User: A proline on a short loop of primosomal replication protein N, from Betaproteobacteria, meets both chains of this antibody Fv.

Target: MNRVDLIAHVEEISPLRYTPSGLPVVEFRLIHESETEEAGIVRKVRLNLKSIAVGILAEKLIRQPLHTSLLFSGFLASGKNSKSVIFHIHSYQTVS

Starting design: VH: QVQLQQSGPELEKPGASVKISCKASGYTDDNFAFNWVKQSHGKSLEWIGLIDYATGETSYNQKFRGKATLTVDKSSSTAYMDLLSLTSEDSAVYFCAREDIFDTKFDYWGSGTPVTVSS VL: DIELTQSPAIMSASPGEKVTMTCSASSSDSPIHWYQQKSGTSPKRWIYDVSKLESGVPGRFSGSGSGNSYSLTISSVEAEDDATYYCQQGRQLPATFGSGTKVEIK

In silico complex, binder last:
Amino acid sequence: MNRVDLIAHVEEISPLRYTPSGLPVVEFRLIHESETEEAGIVRKVRLNLKSIAVGILAEKLIRQPLHTSLLFSGFLASGKNSKSVIFHIHSYQTVS
Amino acid sequence: QVQLQQSGPELEKPGASVKISCKASGYTDDNFAFNWVKQSHGKSLEWIGLIDYATGETSYNQKFRGKATLTVDKSSSTAYMDLLSLTSEDSAVYFCAREDIFDTKFDYWGSGTPVTVSS
Amino acid sequence: DIELTQSPAIMSASPGEKVTMTCSASSSDSPIHWYQQKSGTSPKRWIYDVSKLESGVPGRFSGSGSGNSYSLTISSVEAEDDATYYCQQGRQLPATFGSGTKVEIK
Repeated sequence: MNRVDLIAHVEEISPLRYTPSGLPVVEFRLIHESETEEAGIVRKVRLNLKSIAVGILAEKLIRQPLHTSLLFSGFLASGKNSKSVIFHIHSYQTVS
Repeated sequence: QVQLQQSGPELEKPGASVKISCKASGYTDDNFAFNWVKQSHGKSLEWIGLIDYATGETSYNQKFRGKATLTVDKSSSTAYMDLLSLTSEDSAVYFCAREDIFDTKFDYWGSGTPVTVSS
Repeated sequence: DIELTQSPAIMSASPGEKVTMTCSASSSDSPIHWYQQKSGTSPKRWIYDVSKLESGVPGRFSGSGSGNSYSLTISSVEAEDDATYYCQQGRQLPATFGSGTKVEIK
């Protein structure tokens, strides 16, 4: 299983671009901040995660206001050089 | 070096279905889409649709909705196209082509799968 | 759907001649890609994003255009350029192709 649910806001978002066939793509950065317990200690977590959306979702996301916290769902995959990680979103929704 | 290997020629009767395959090798990540293209003899190229390899999400040319179904099997690195309710108008060469989501400099095509529908 | 109209459908040229073919798009500012297809083979992308040559494409090929009108030019044709050339738009789905320009080298 490779499923990630992440509450985050969009920090940087690229202009909408298209693959050679015309498939819409947007690349963006998700910022997540939280506190979690690890080994009995509360730790502050900040994550800056390279992300992509493709197709109709890309067109929808480009219209989303920046800095709004949303619940993103998707999966993680390796980037081009196999050492980088990219979050592929397949949906997002409001948090409250 | 990315390579696409398509399944061999098909000969079918009207009303039958056929499943053709496109196996990818030599890639290092899942950030690409398979495109399928039809070429009838003496005619131009028609885009059928695409499937995102990572998500399985599809987009179809409306002309082929109900005719073509695209799937991927990540365990075998293979994309499939099912053609339903074959008629003589479906006789063509069918190409798979791969495009990268991030890097538009690369374009990879299979050698094509001829499909012949005869009565 | 974005319609592409290629012209001419067929042309003949002798080695060394300059040839130009056109692709008209029904929607402005479409990224145009060009494919070369030789008889019995799969299409091969030749020029992408209007003017960028694929790796290994001879320098005698060039692409240009903007708005609704795009061209592929071969400055001095060679026998190996005998093929059909298709334009394709990459601005919106469905992807669409022109009907092709067949170049015959004599």

How does the antibody sit on it?

Advisor: All structures and outcomes here are computed, and no binding is measured. Numbering runs sequentially along each chain, and residues without a VH or VL label are the target's.

The loop holding that proline, Pro20, lies against VH Glu99, VH Thr104, VL His33 and VL Gln88. VH Phe102 rests on the target's strands, while VH Asp100 pairs with Lys80 on another loop.

User: What happens with VH N35D and VL G90P? VH Asn35 grazes Ser21, and VL Gly90 lightly touches the stretch from Tyr18 to Gly22.

Advisor: The pair is expected to reduce affinity, and no reliable pose emerges. A new charge or a rigid ring may fit poorly beside this loop.

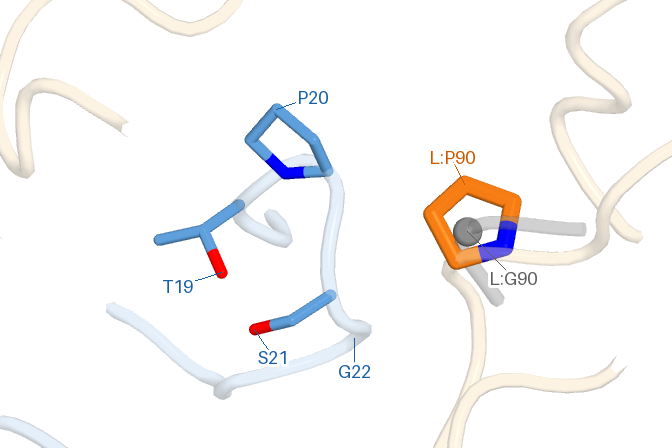
VL G90P near target Pro20 and Ser21, with the old side chain gray, the new one orange and target residues blue. Dashes in these pictures mark polar contacts in a single prediction; a bond that most other predictions lack is treated as absent in the text.

User: And VL G90D with VH A54L, D100S and T104A? Those VH residues touch Phe75, Lys80 and Pro20, respectively.

Advisor: This variant is expected to reduce affinity sharply. Its placement is uncertain, and no single change can be blamed, though both replacements of VL Gly90 could crowd the loop.

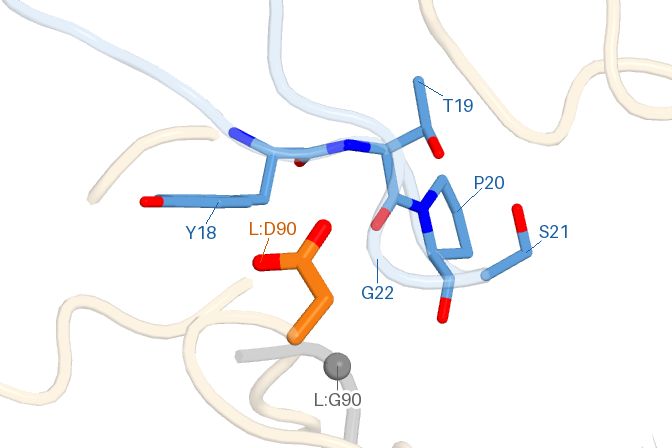
VL G90D beside target Tyr18 through Gly22.

User: What about VH E57M and T104I with VL Q92N and L93E? VH Glu57 has no steady contact, VH Thr104 meets Pro20, VL Gln92 skims Ser21 and Gly22, and VL Leu93 covers Ser21 through Leu23.

Advisor: A large reduction in affinity is expected, with no dependable pose. Putting a charge beside nonpolar Leu23 is one plausible cost.

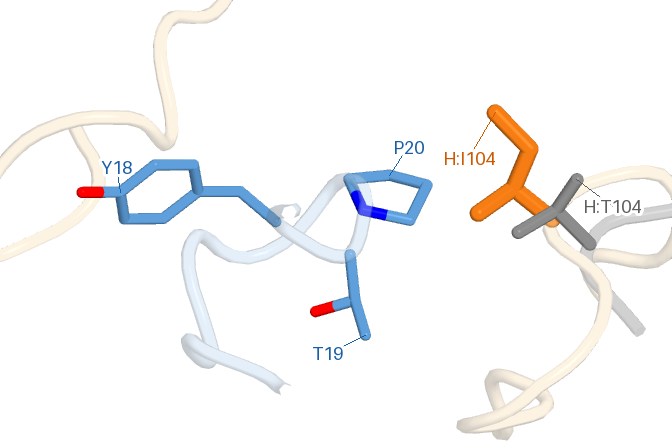
VH T104I near target Tyr18, Thr19 and Pro20.

User: Suppose VH T104S, beside Pro20, accompanies VL R91N. VL Arg91 lies against Tyr18 and hydrogen-bonds to it.

Advisor: Together they are expected to reduce affinity greatly, so the starting design stays. The new contacts are unresolved, but asparagine may be too short to cover Tyr18 as arginine does.

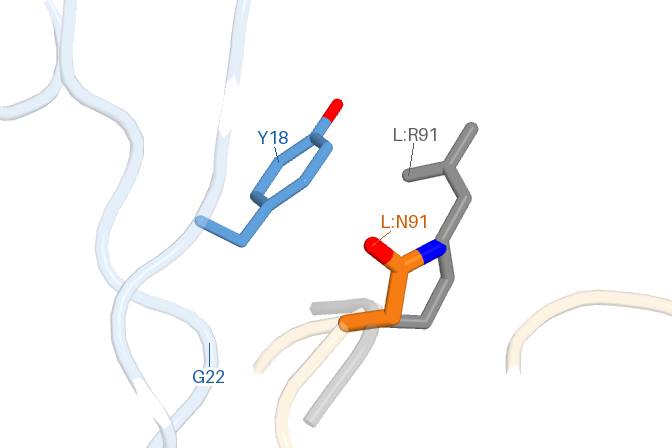
VL R91N near target Tyr18 and Gly22, with the variant laid onto the earlier pose.

User: How does VH F102Y fare? The phenylalanine contacts Glu27, Ile52 and Ile86.

Advisor: It is expected to enhance affinity and gives the best design so far. The tyrosine keeps Ile52 and Ile86, trades Glu27 for Gly79, Lys80 and His88, and hydrogen-bonds to His88. A ring with a polar tip probably suits this partly hydrophobic patch. Elsewhere, VH Asn35 gains a hydrogen bond to Ser21, while VH Ile101 leaves Val25 and VL His33 loses its bond to Pro20.

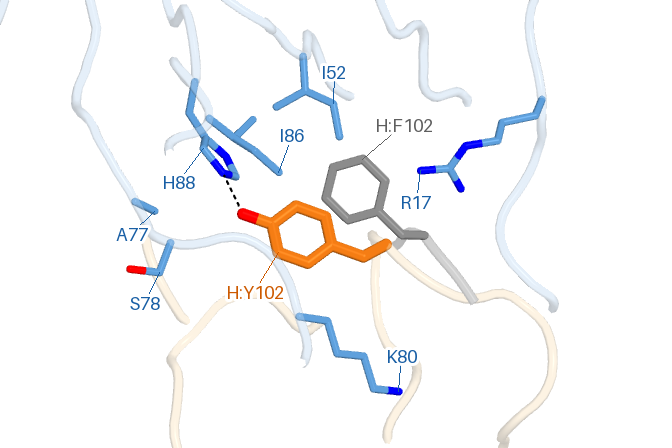
VH F102Y among target Ile52, Lys80, Ile86 and His88.

User: Building on that, what of VH I101F? The isoleucine's backbone hydrogen-bonds to Arg17.

Advisor: This change is expected to reduce affinity and is set aside. The backbone bond persists, the ring reaches Leu23 and Val54, and VH Asn31 bonds to His88. However, VH Tyr102 stops packing against His88 and VH Asn35 loses its Ser21 bond, suggesting that the larger ring disturbs the surrounding fit.

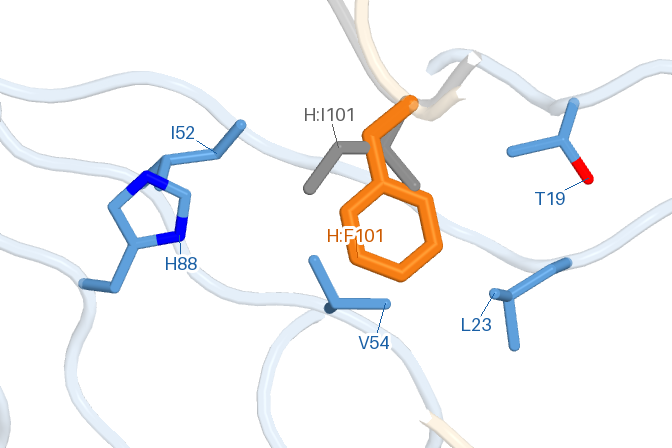
VH I101F near target Leu23, Ile52 and Val54.

User: And VH D29Y? The aspartate currently has no lasting contact.

Advisor: It is expected to reduce affinity substantially and is dropped. The tyrosine reaches Lys80, but the antibody shifts. Despite new contacts from VH Ile101 and VH Thr104, VH Leu50 leaves Leu23 and VH Thr55 leaves Phe75, which may outweigh the gains.

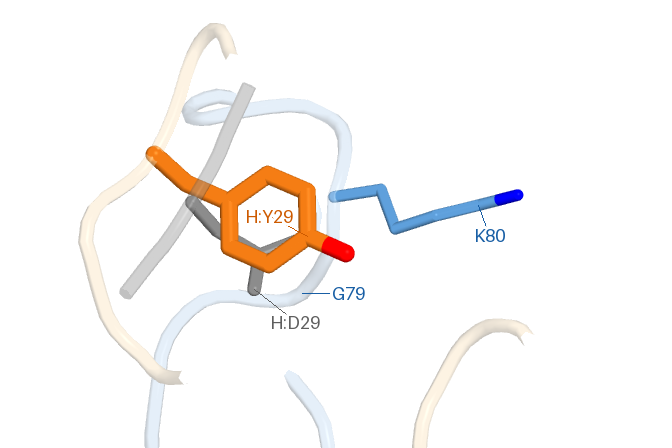
VH D29Y by target Gly79 and Lys80, with the old binder laid onto the new pose.

User: What if VH D29Y and I101F come with VH N31G and T104N? VH Asn31 brushes Ala77, Ser78 and His88, and VH Thr104 now only skims Arg17 through Pro20.

Advisor: The combination is expected to enhance affinity, and all four changes carry forward. VH Tyr29 lies on Gly79 and Lys80, VH Phe101 meets Leu23 and Val54, and VH Asn104 hydrogen-bonds to the Tyr18 backbone. VH Ala54 regains Phe75, and VH Asp103 settles against Lys80 as VH Asp100 loses its salt bridge.

Each aromatic change is unfavorable alone, so context matters. VH Gly31, just grazing His88, may give the rings room to settle, but no variant isolates it.

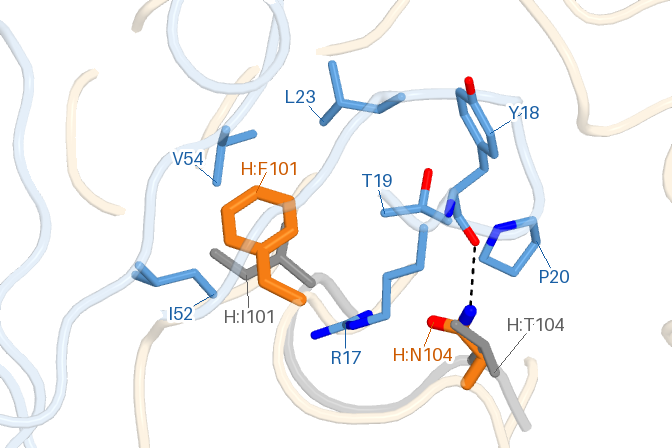
VH I101F and T104N near target Arg17 through Pro20, Leu23 and Val54.

User: VH Asp103 now forms a salt bridge with Lys80. What does VH D103S do?

Advisor: A steep reduction in affinity is expected, so the aspartate stays. Serine hardly reaches Lys80. Contacts appear around Ser21 and Gly22, but VL His33 loses its packing against Pro20 and VL Arg91 its bond to Tyr18. The charge pair probably helps position the whole interface.

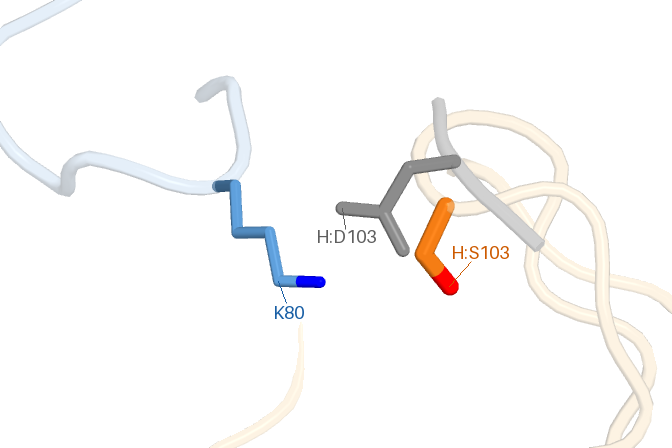
VH D103S beside target Lys80.

User: What about VH F106E with VL P31Y? Neither original residue touches the target consistently.

Advisor: These are expected to enhance affinity, and both join the best design so far. VH Glu106 forms a salt bridge with Lys80, and VL Tyr31 rests against Tyr18. VH Asp100 also regains its bridge, the VH Tyr102 backbone bonds to Arg17, and VH Asn104 meets Thr19. Charge pairing, aromatic packing or both could be responsible.

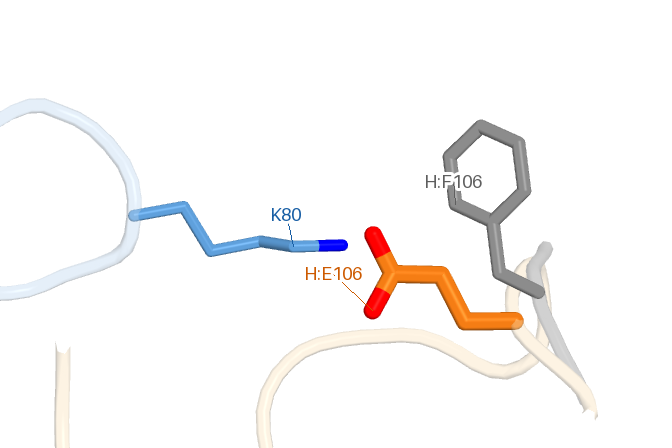
VH F106E beside target Lys80.

User: And VL R91L with L93T? The arginine still bonds to Tyr18, and the leucine covers Ser21 through Leu23.

Advisor: The pair is expected to reduce affinity markedly and is discarded. No trustworthy pose results. Leucine cannot supply arginine's side-chain hydrogen bond, and threonine offers less nonpolar surface, so either may contribute.

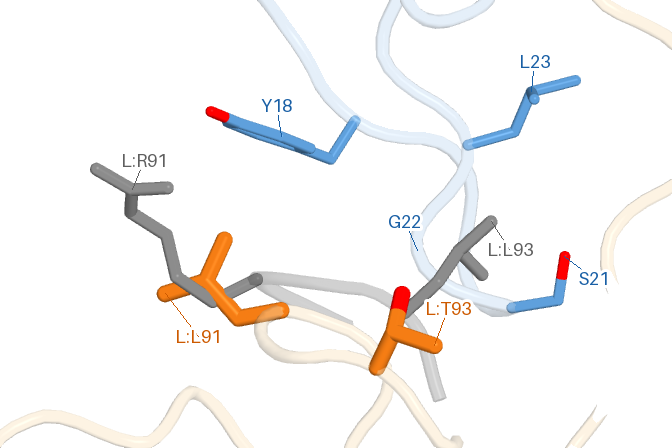
VL R91L and L93T near target Tyr18, Ser21, Gly22 and Leu23.

User: How about VH N104I? The asparagine bonds to the Tyr18 backbone and touches Thr19 and Pro20.

Advisor: Affinity is expected to stay about the same, and asparagine is retained. Isoleucine keeps only Pro20, while the VH Asp100 bridge and the VH Tyr102 bond to Arg17 disappear. Those interactions may be worth little, or nonpolar packing may compensate.

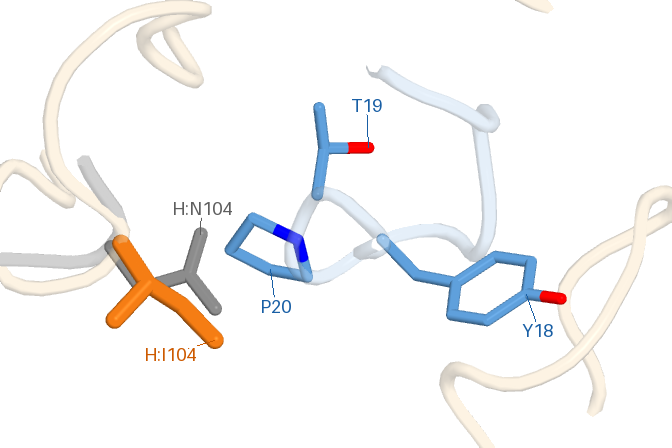
VH N104I near target Tyr18, Thr19 and Pro20.

User: What does VH D100S do by itself? This aspartate is salt-bridged to Lys80.

Advisor: It is expected to enhance affinity and is kept. Serine merely brushes Thr19, so the contacts do not explain the gain. With VH Asp103 and VH Glu106 already at Lys80, another acid may cost more in repulsion and lost hydration than it returns.

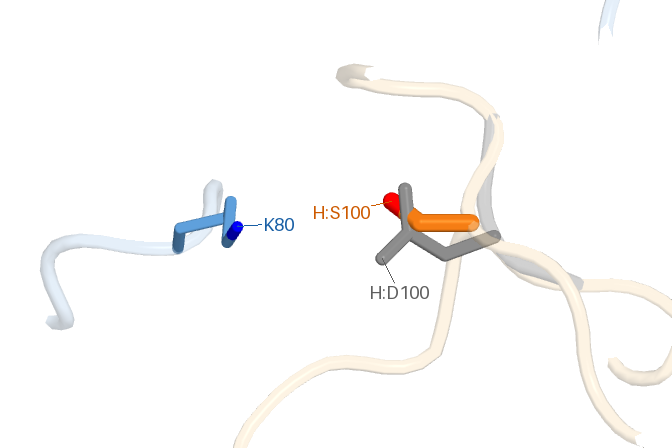
VH D100S with target Lys80.

User: And VH Y29A with N104V? The tyrosine lies on Gly79 and Lys80, and the asparagine contacts Tyr18 through Pro20.

Advisor: This variant is expected to reduce affinity severely and is left behind. Alanine makes no steady contact, valine keeps only Pro20, and VH Glu106 loses its bridge. Since isoleucine is tolerated at VH position 104, losing the tyrosine seems the likelier cause, though it is not isolated.

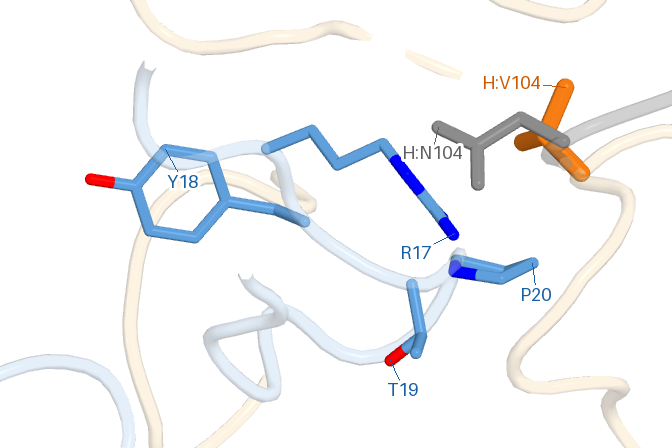
VH N104V near target Arg17 through Pro20.

User: What about VL A95Y? The alanine sits against Ser21.

Advisor: A large reduction in affinity is expected, so alanine stays. Tyrosine touches Ser21 and Gly22 and bonds to the Leu23 backbone, but the antibody moves. VH Asn104 loses its packing against Thr19 and Pro20, and VH Tyr102 its bond to Arg17. The added bulk probably pushes that VH loop out of place.

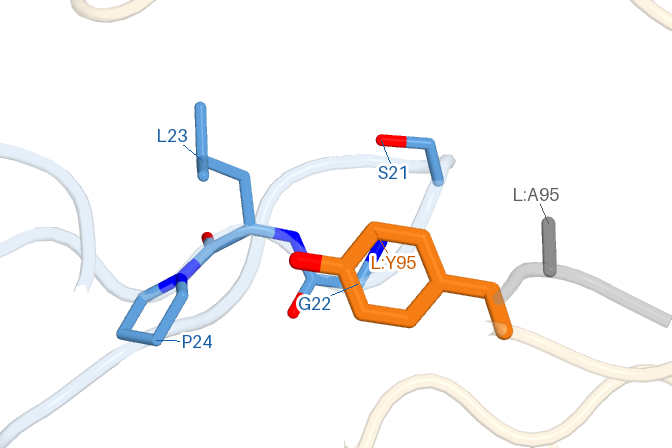
VL A95Y near target Ser21 through Pro24.

User: Which design is best overall, and what does this target want?

Advisor: The best carries VH D29Y, N31G, D100S, I101F, F102Y, T104N and F106E with VL P31Y. Together they are expected to enhance affinity greatly over the start, and the interface is predicted with confidence.

Final design: VH: QVQLQQSGPELEKPGASVKISCKASGYTYDGFAFNWVKQSHGKSLEWIGLIDYATGETSYNQKFRGKATLTVDKSSSTAYMDLLSLTSEDSAVYFCARESFYDNKEDYWGSGTPVTVSS VL: DIELTQSPAIMSASPGEKVTMTCSASSSDSYIHWYQQKSGTSPKRWIYDVSKLESGVPGRFSGSGSGNSYSLTISSVEAEDDATYYCQQGRQLPATFGSGTKVEIK

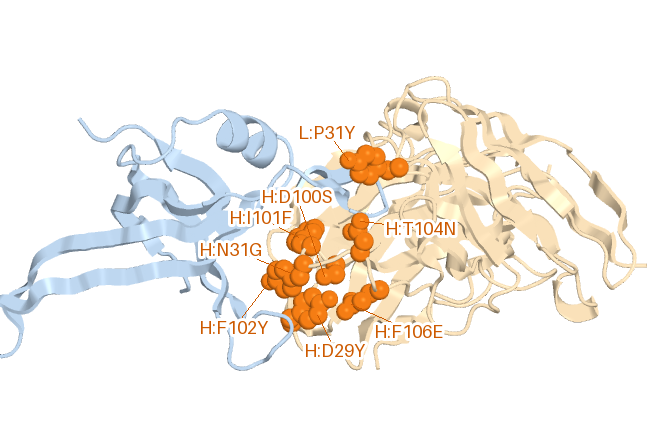
The final complex, with the target pale blue, the binder pale orange and side chains that differ from the start as orange spheres.

The predictions favor tyrosine at VH 102, between the hydrophobic strand residues and His88, and an acid at VH 103 facing Lys80. As parts of combinations, they also favor VH Tyr29 and VH Glu106 at that lysine, VH Phe101 over Leu23 and Val54, and VL Tyr31 against Tyr18.

Around the Pro20 loop, the favored design keeps hydrogen bonds from VH Glu99, VL His33, VL Gln88 and VL Arg91, plus nonpolar cover from VL Leu93. VH position 104 accepts asparagine or isoleucine. The predictions disfavor an extra acid at VH 100 once Lys80 is paired, and bulk at VL 95 or, less certainly, VL 90.